A nanobody against ribosomal protein uL23

The target was large ribosomal subunit protein uL23 from Trueperaceae.

Target sequence: MNPHDILLRPVLSEKAVNIIGAGKYSFFVHPHANRSQVKTAVERVFNVDVTKINMQNVRSKEKRLGKYVGRTPKRKKAIVTLAEGQRIQQLEGLT

Starting nanobody, numbered sequentially along the chain: EVQLVESGGGVVQPGGSLRLSCVASRITDSTDFMAWYRQTPGNQRDWLATINNEGDTAYADSVKGRFTVSRDNAKNTVYLQMNSLRPEDTALYYCRDLFGGYWGQGTLVTVSS

Folding the sequences together gives this model.
């Protein structure tokens, strides 16, 4: 699995944005991605140094659209911590 | 896979303006976040601006207020409007599919009198 299949999109919720000041950035990643793959992908994409990674499995949920019922896709979330003083400017301030 | 082609570069006097275009040959989830970078000889590529599929933008401090990134999703095109150009803006300009990791070949901008 190449690095470009690992990072899917940033998590830009208010909670995720609030921890950016602590050097922590959240991403949805491929469900089969491991910590090493996520570290490599983030470092290559953004030219930063990752010091810590926390991984979470995001549970698939039932959702309704009127009379239709389906499920959200299974997802994995990674919270990466950058080396002191580093930031991912490419993703900050998107409004 | 995505192919990115930049255009619109050229020679312009200080204080002038140029509009760069980046045409993507395919839309995938990876094109949701597009970015512009520039590179001078002997240096790494510097990030300038990011735009997502919804039109949200971010800018490097060095270009904020002078450069504007935009996109036309119907044309699979991202633009960089560059105003108040300075000689230090002379560089090879690239667009990038940020999460897909694809780069264009670059378009040269030269700012000189």
């Amino acid at each position: 699995m190449n690095p470009h299949d690992i990072l899917l999109r940033p998590v830009l919720s208010e909670k995720a944005v609030n921890i950016i000041g602590a050097g922590k950035y959240s991403f949805f990643v491929h469900p089969h991605a491991n910590r090493s793959q996520v570290k490599t992908a983030v470092e290559r994409v953004f030219n930063v140094d990752v010091t810590k990674i926390n991984m979470q499995n995001v549970r698939s949920k039932e959702k309704r659209l009127g009379k239709y019922v389906g499920r959200t896709p299974k997802r994995k979330k990674a919270i990466v911590t950058l080396a002191e003083g580093q930031r991912i400017q490419q993703l900050e301030g998107l409004t | 896979e995505v192919q990115l082609v930049e255009s619109g570069g050229g020679v312009v006097q200080p204080g002038g303006s140029l509009r760069l275009s980046c045409v993507a040959s395919r839309i995938t989830d990876s094109t949701d976040f597009m970015a512009w970078y520039r590179q001078t000889p002997g240096n790494q590529r510097d990030w300038l601006a990011t735009i997502n599929n919804e039109g949200d933008t971010a800018y490097a401090d060095s270009v904020k207020g002078r450069f504007t990134v935009s996109r036309d999703n119907a044309k699979n095109t991202v633009y960089l409007q560059m105003n108040s150009l300075r000689p230090e803006d002379t560089a090879l300009y690239y667009c990038r599919d940020l999460f897909g990791g694809y780069w264009g070949q670059g378009t040269l901008v030269t700012v000189s009198s």

Nothing was measured in a lab, so every structure and outcome described here is a computed prediction.

The first design made the mutation Phe99→Pro in the nanobody's CDR3, and predicted binding dropped sharply. In the starting design, our template, Phe99 lay against the target's Leu7, Arg9, Pro10, Phe27, Phe46 and Leu91, a mostly hydrophobic patch. With proline, the model could not place the nanobody reliably. Proline has little of phenylalanine's reach and also constrains the backbone, and either could explain the loss.

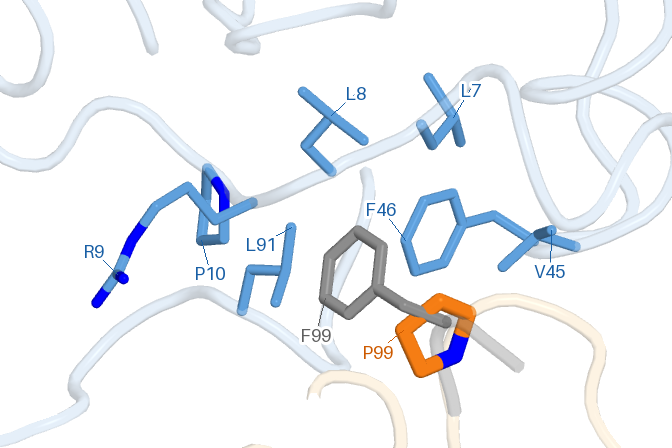
Phe99→Pro, laid onto the template's pose near target Leu7, Pro10, Phe46 and Leu91, with the old side chain gray, the new one orange and target residues blue. The close-ups each come from a single predicted structure, whose polar contacts are dashed; some don't hold up in repeat predictions, and the text doesn't count them.

Next came Asp56→Pro in CDR2, with Arg96→Lys and Phe99→Tyr in CDR3. The calculation strongly disfavored this design. In the template, Asp56 rested on the target's Leu94 and Thr95, and Arg96 made a hydrogen bond to the backbone of target Val45. Lysine keeps the charge but changes the bonding geometry, while tyrosine brings a hydroxyl to a greasy surface. No dependable complex emerged, and we cannot say which mutation was responsible.

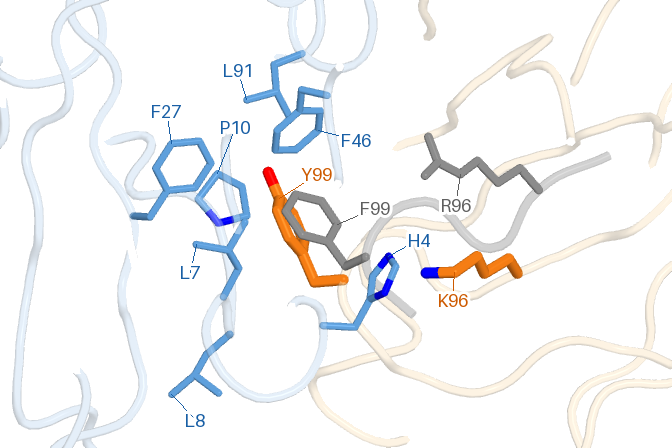
Phe99→Tyr and Arg96→Lys, with target His4, Leu7, Pro10, Phe27 and Phe46.

Asp56→Glu, Arg96→Glu and Gly100→Asp together made the nanobody much less likely to bind, by the model. Gly100, in CDR3, had only grazed the target's His4. A charged glutamate cannot donate a hydrogen bond as arginine does, so the link to target Val45 may have gone, though the pose was too uncertain to tell.

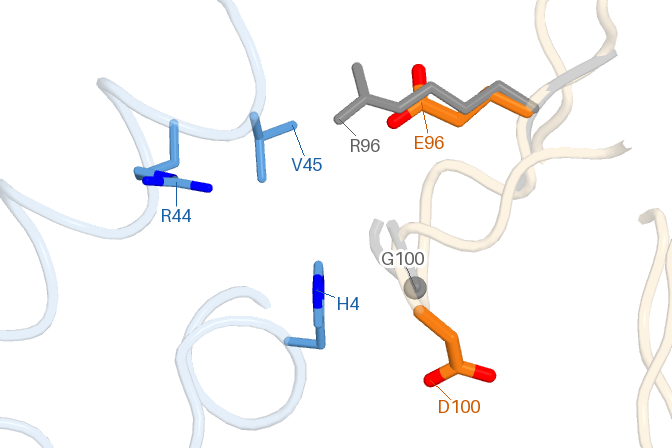
Gly100→Asp and Arg96→Glu, laid onto the template's pose beside target His4, Arg44 and Val45.

With Leu98→Phe alone, computed binding went down steeply. This CDR3 leucine had leaned on the target's Phe46. An aromatic partner might sound suitable there, yet the model found no convincing arrangement. Perhaps the larger, flatter side chain did not fit where leucine had.

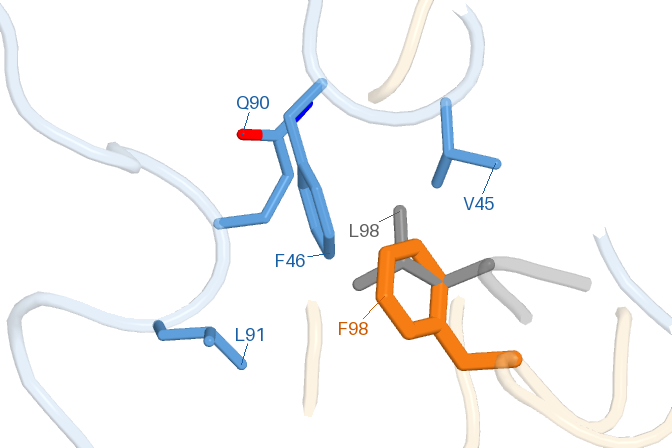
Leu98→Phe, with target Val45, Phe46, Gln90 and Leu91.

The following design combined Phe33→Tyr in CDR1 with Arg96→His and Phe99→Val, and was predicted to diminish binding greatly. The nanobody's Phe33 had covered target Pro10 and Leu94. Tyrosine added polarity at that nonpolar contact, while histidine and valine both shortened side chains that reached the target. Any of these could have left the docking as unsettled as it was.

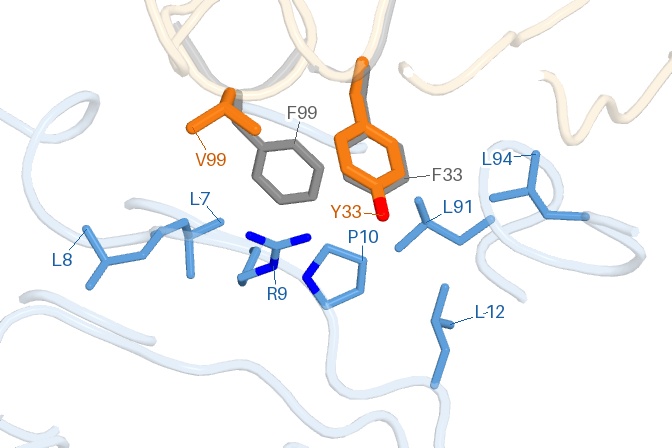
Phe99→Val and Phe33→Tyr, laid onto the template's pose near target Leu7, Pro10, Leu91 and Leu94.

Then came Asp56→Trp, Ala58→Ile and Phe99→Gln, which the calculation heavily disfavored. Ala58, in CDR2, had sat against the target's Leu94, as had Asp56. Enlarging both may have crowded that leucine, and glutamine offered a polar amide to the patch formerly under the nanobody's Phe99. There was no trustworthy pose to distinguish these explanations.

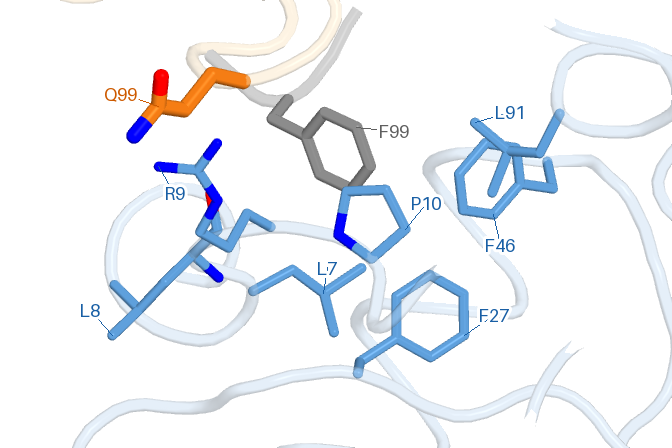
Phe99→Gln, laid onto the template's pose among target Leu7, Pro10, Phe27, Phe46 and Leu91.

For Asp56→Glu, Arg96→Leu and Phe99→Ala, computed binding also fell a long way, with no well-defined complex. Leucine's side chain cannot hydrogen bond to the backbone of target Val45, and alanine leaves only a methyl group where a whole ring had been. Both are plausible costs, but they were not separated. The starting design remained the template.

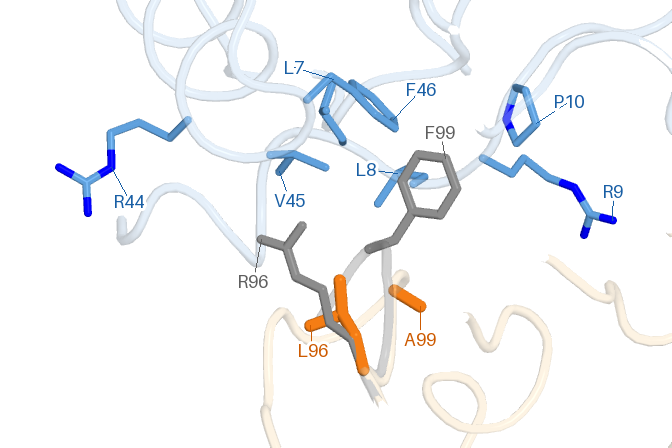
Phe99→Ala and Arg96→Leu, laid onto the template's pose near target Leu7, Pro10, Val45 and Phe46.

The single mutation Gly100→His was predicted to boost binding. Where glycine had just brushed the target's His4, the new residue made a hydrogen bond to it through its backbone. Elsewhere, the nanobody's Tyr102 came to rest on target His4, and its Arg96 now also packed against target Val45. Since the new bond used the main chain, the gain may reflect a better-seated CDR3 more than histidine's own chemistry. This design became the template.

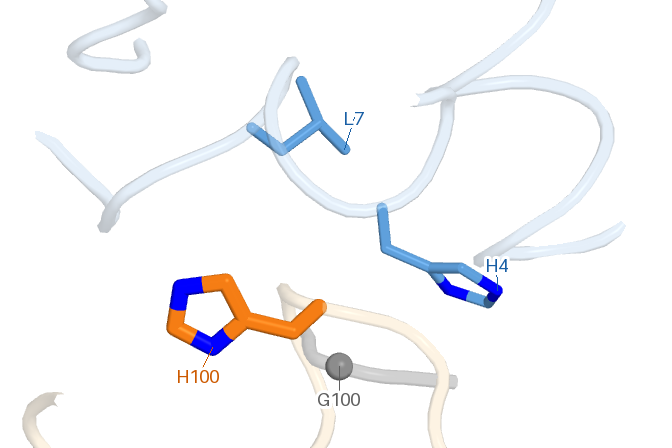
Gly100→His, beside target His4 and Leu7.

On that template, Thr57→Ala, Phe99→Leu and Gly101→Ala made binding far less likely, by the model. Thr57 in CDR2 had a backbone-to-backbone hydrogen bond with target Thr95, and Gly101 in CDR3 lightly touched target His4. The nanobody's Phe99 had by now added target Leu8 to its neighbors. Leucine is hydrophobic too, but may have filled that broad site poorly. The placement was unreliable, and the other mutations could also have contributed.

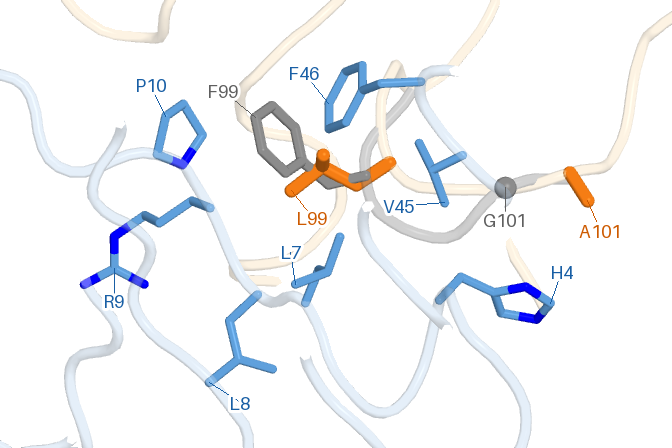
Phe99→Leu and Gly101→Ala, with target His4, Leu7, Leu8, Pro10 and Phe46.

Leu98→Lys with His100→Lys was strongly disfavored by the calculation, which settled on no clear pose. One lysine put a charge where leucine had met the target's Phe46, a likely penalty if buried. The other replaced the residue bonded to target His4, although lysine could in principle make the same backbone bond.

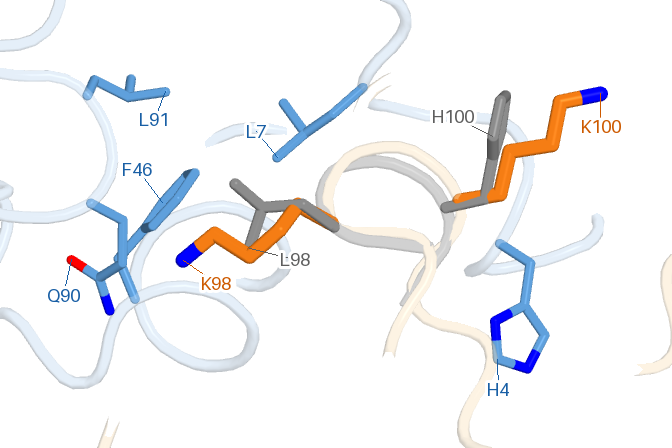
Leu98→Lys and His100→Lys, laid onto the template's pose near target His4, Phe46 and Gln90.

Ala58→Ser, on its own, sent computed binding sharply down. Alanine's methyl group had packed against target Leu94, and with serine the nanobody had no secure placement. The difference is just a hydroxyl, which suggests that this spot has little tolerance for added polarity or bulk.

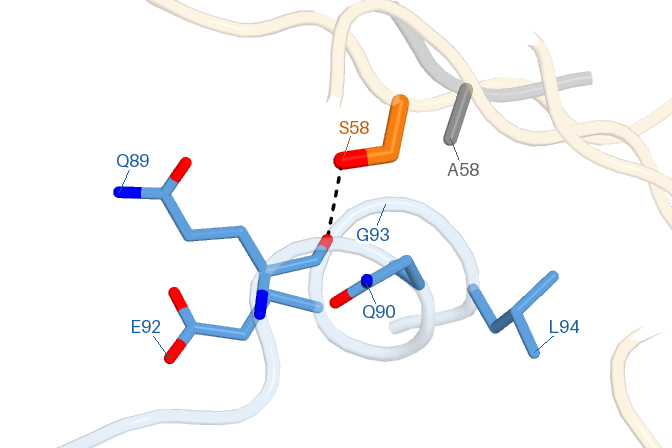
Ala58→Ser, with target Gln89, Gln90, Glu92, Gly93 and Leu94.

The next design paired Phe33→Trp with Asp56→Arg, and it was more likely to bind, by the model. Tryptophan kept phenylalanine's contacts with target Pro10 and Leu94 and extended to Leu12 and Leu91. Arginine lay on target Leu94 and Thr95, as aspartate had. The nanobody's framework Gln44 gained a hydrogen bond to target Asn47, while its Thr50 stopped packing on target Leu94. Wider hydrophobic coverage by the larger ring is an appealing explanation, though neither mutation was tested alone. Both were carried into the new template.

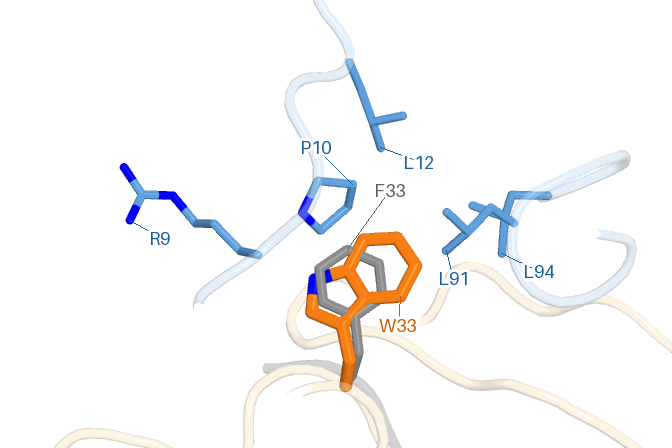
Phe33→Trp, with target Pro10, Leu12, Leu91 and Leu94.

Trp33→Phe, Asn53→Asp and His100→Gly were together predicted to diminish binding substantially. The smaller ring gave up target Leu12 and Leu91. Position 53 in CDR2 had no lasting target contact before or after, and Gly100 kept the backbone bond to target His4. In CDR2, Thr50 regained target Leu94, but Ala58 lost it, and both Arg56's packing and Thr57's backbone bond with target Thr95 disappeared. That would fit a role for tryptophan in seating this side of the interface, without proving it.

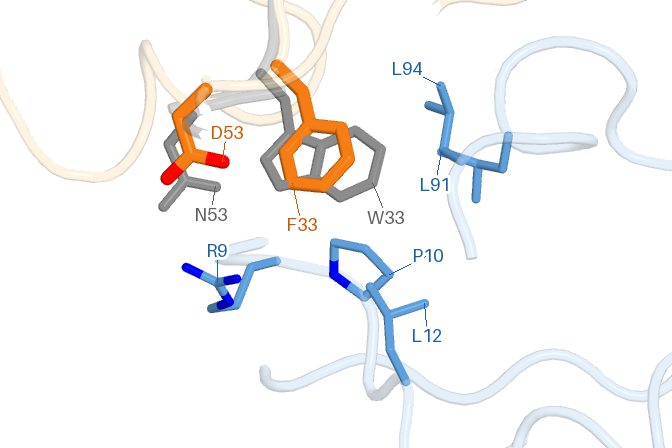
Trp33→Phe and Asn53→Asp, with target Pro10, Leu12, Leu91 and Leu94.

With Thr50→Ile alone, the nanobody was much less likely to bind, by the model. This CDR2 threonine had hydrogen bonded to the backbone of target Gln90. Isoleucine is similarly branched but larger, and has no hydroxyl. The model produced no credible complex, so the missing bond, the added bulk or both probably mattered.

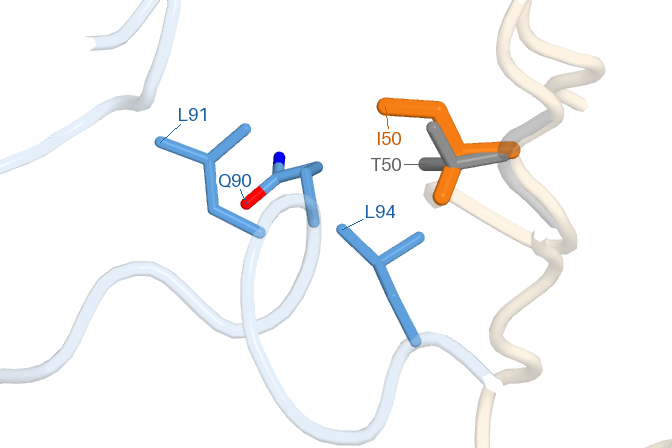
Thr50→Ile, laid onto the template's pose beside target Gln90, Leu91 and Leu94.

Then came Gly55→Glu and Arg56→Leu in CDR2, together with His100→Gly, and computed binding went up. Glu55 only skimmed target Thr95, like the glycine before it. Leu56 kept arginine's contacts with target Leu94 and Thr95, and Gly100 retained the backbone bond to target His4, so that bond did not need histidine. Leucine against leucine is a sensible pairing, but the unchanged contacts do not explain the gain. The template took on all these mutations.

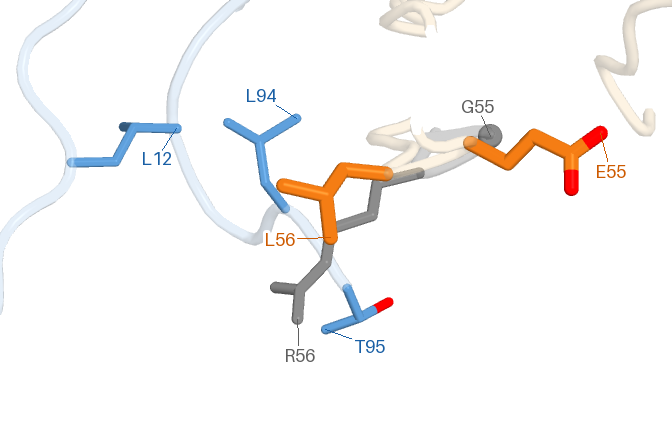
Arg56→Leu and Gly55→Glu, with target Leu12, Leu94 and Thr95.

For Leu56→Gly with Gly101→Ala, the predicted fall in binding was large. Gly56 left target Thr95 and scarcely reached Leu94. Also gone were the nanobody's Thr57 bond to target Thr95, its Ala58 contact with target Leu94, and the hydrogen bond from framework Tyr37 to target Gln90. CDR3 gained contacts: Ala101 packed on target His4, the Phe99 backbone bonded to that histidine, and Leu98 met target Gln90. The nanobody seems to have shifted toward CDR3 at the expense of CDR2, though either mutation could have driven that.

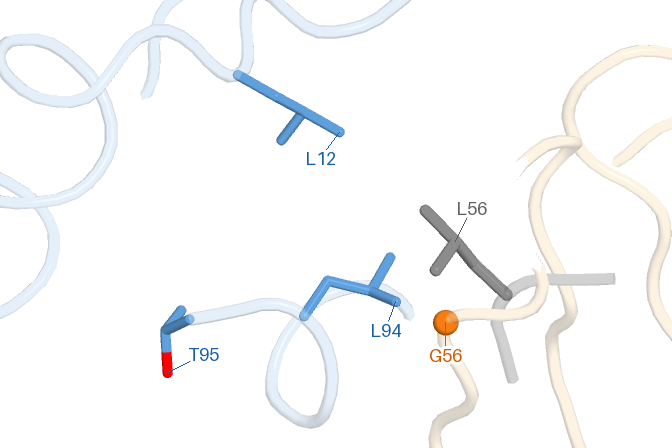
Leu56→Gly, with target Leu12, Leu94 and Thr95.

Leu98→Lys with Phe99→Tyr was strongly disfavored by the calculation. Both original side chains had touched target Phe46, and Phe99 covered the wider patch around it. Adding a charge and a hydroxyl there plausibly spoiled the hydrophobic packing, and the model again could not dock the nanobody with confidence.

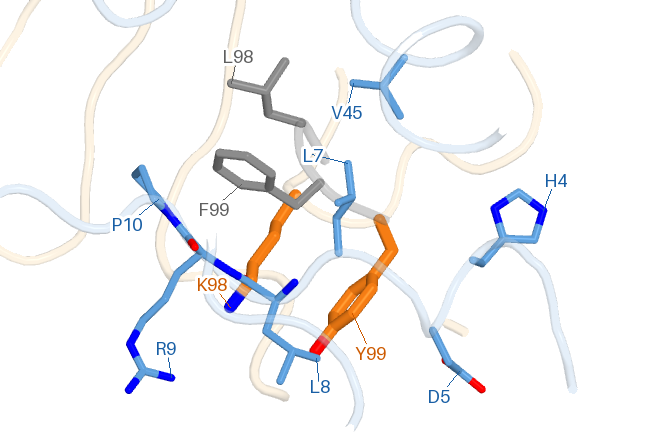
Phe99→Tyr and Leu98→Lys, laid onto the template's pose near target His4, Leu7, Pro10 and Val45.

The best design overall was therefore the template made with Gly55→Glu, Arg56→Leu and His100→Gly. It differed from the start by Phe33→Trp, Gly55→Glu and Asp56→Leu. The model was confident of its interface and rated it far more likely to bind than the starting nanobody.

Final sequence: EVQLVESGGGVVQPGGSLRLSCVASRITDSTDWMAWYRQTPGNQRDWLATINNEELTAYADSVKGRFTVSRDNAKNTVYLQMNSLRPEDTALYYCRDLFGGYWGQGTLVTVSS

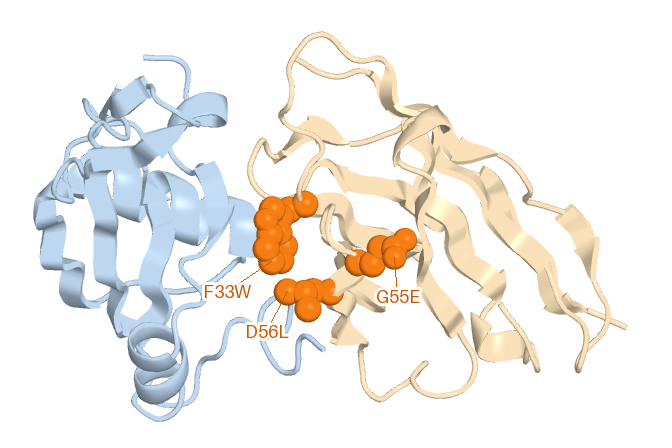
The whole final complex, with the target pale blue, the nanobody pale orange and the side chains that differ from the start as orange spheres.

So what did this target want from a binder? The predictions favored hydrophobic cover in two neighboring places. One was the patch around target Leu7, Pro10, Phe27, Phe46 and Leu91, served by the nanobody's Phe99, with Leu98 alongside on target Phe46. Every design replacing either residue fared much worse, although most carried other mutations. The other was around target Leu94, where the favored combination was a large aromatic Trp33, a small nonpolar Ala58 and Leu56. Aspartate and arginine also made the contacts at position 56, so having a side chain there may matter more than its charge.

Around that core, the predictions favored keeping the nanobody's hydrogen bonds: Tyr37 and Thr50 to target Gln90, Arg96 to target Val45, Gln44 to target Asn47, and the backbones of residues 57 and 100 to target Thr95 and His4. Its Trp47 packed on target Gln89 and Gln90, and its Tyr102 on target His4, though neither was mutated. The clearest things to avoid, each disfavored alone, were proline at nanobody position 99, phenylalanine at 98, serine at 58 and isoleucine at 50.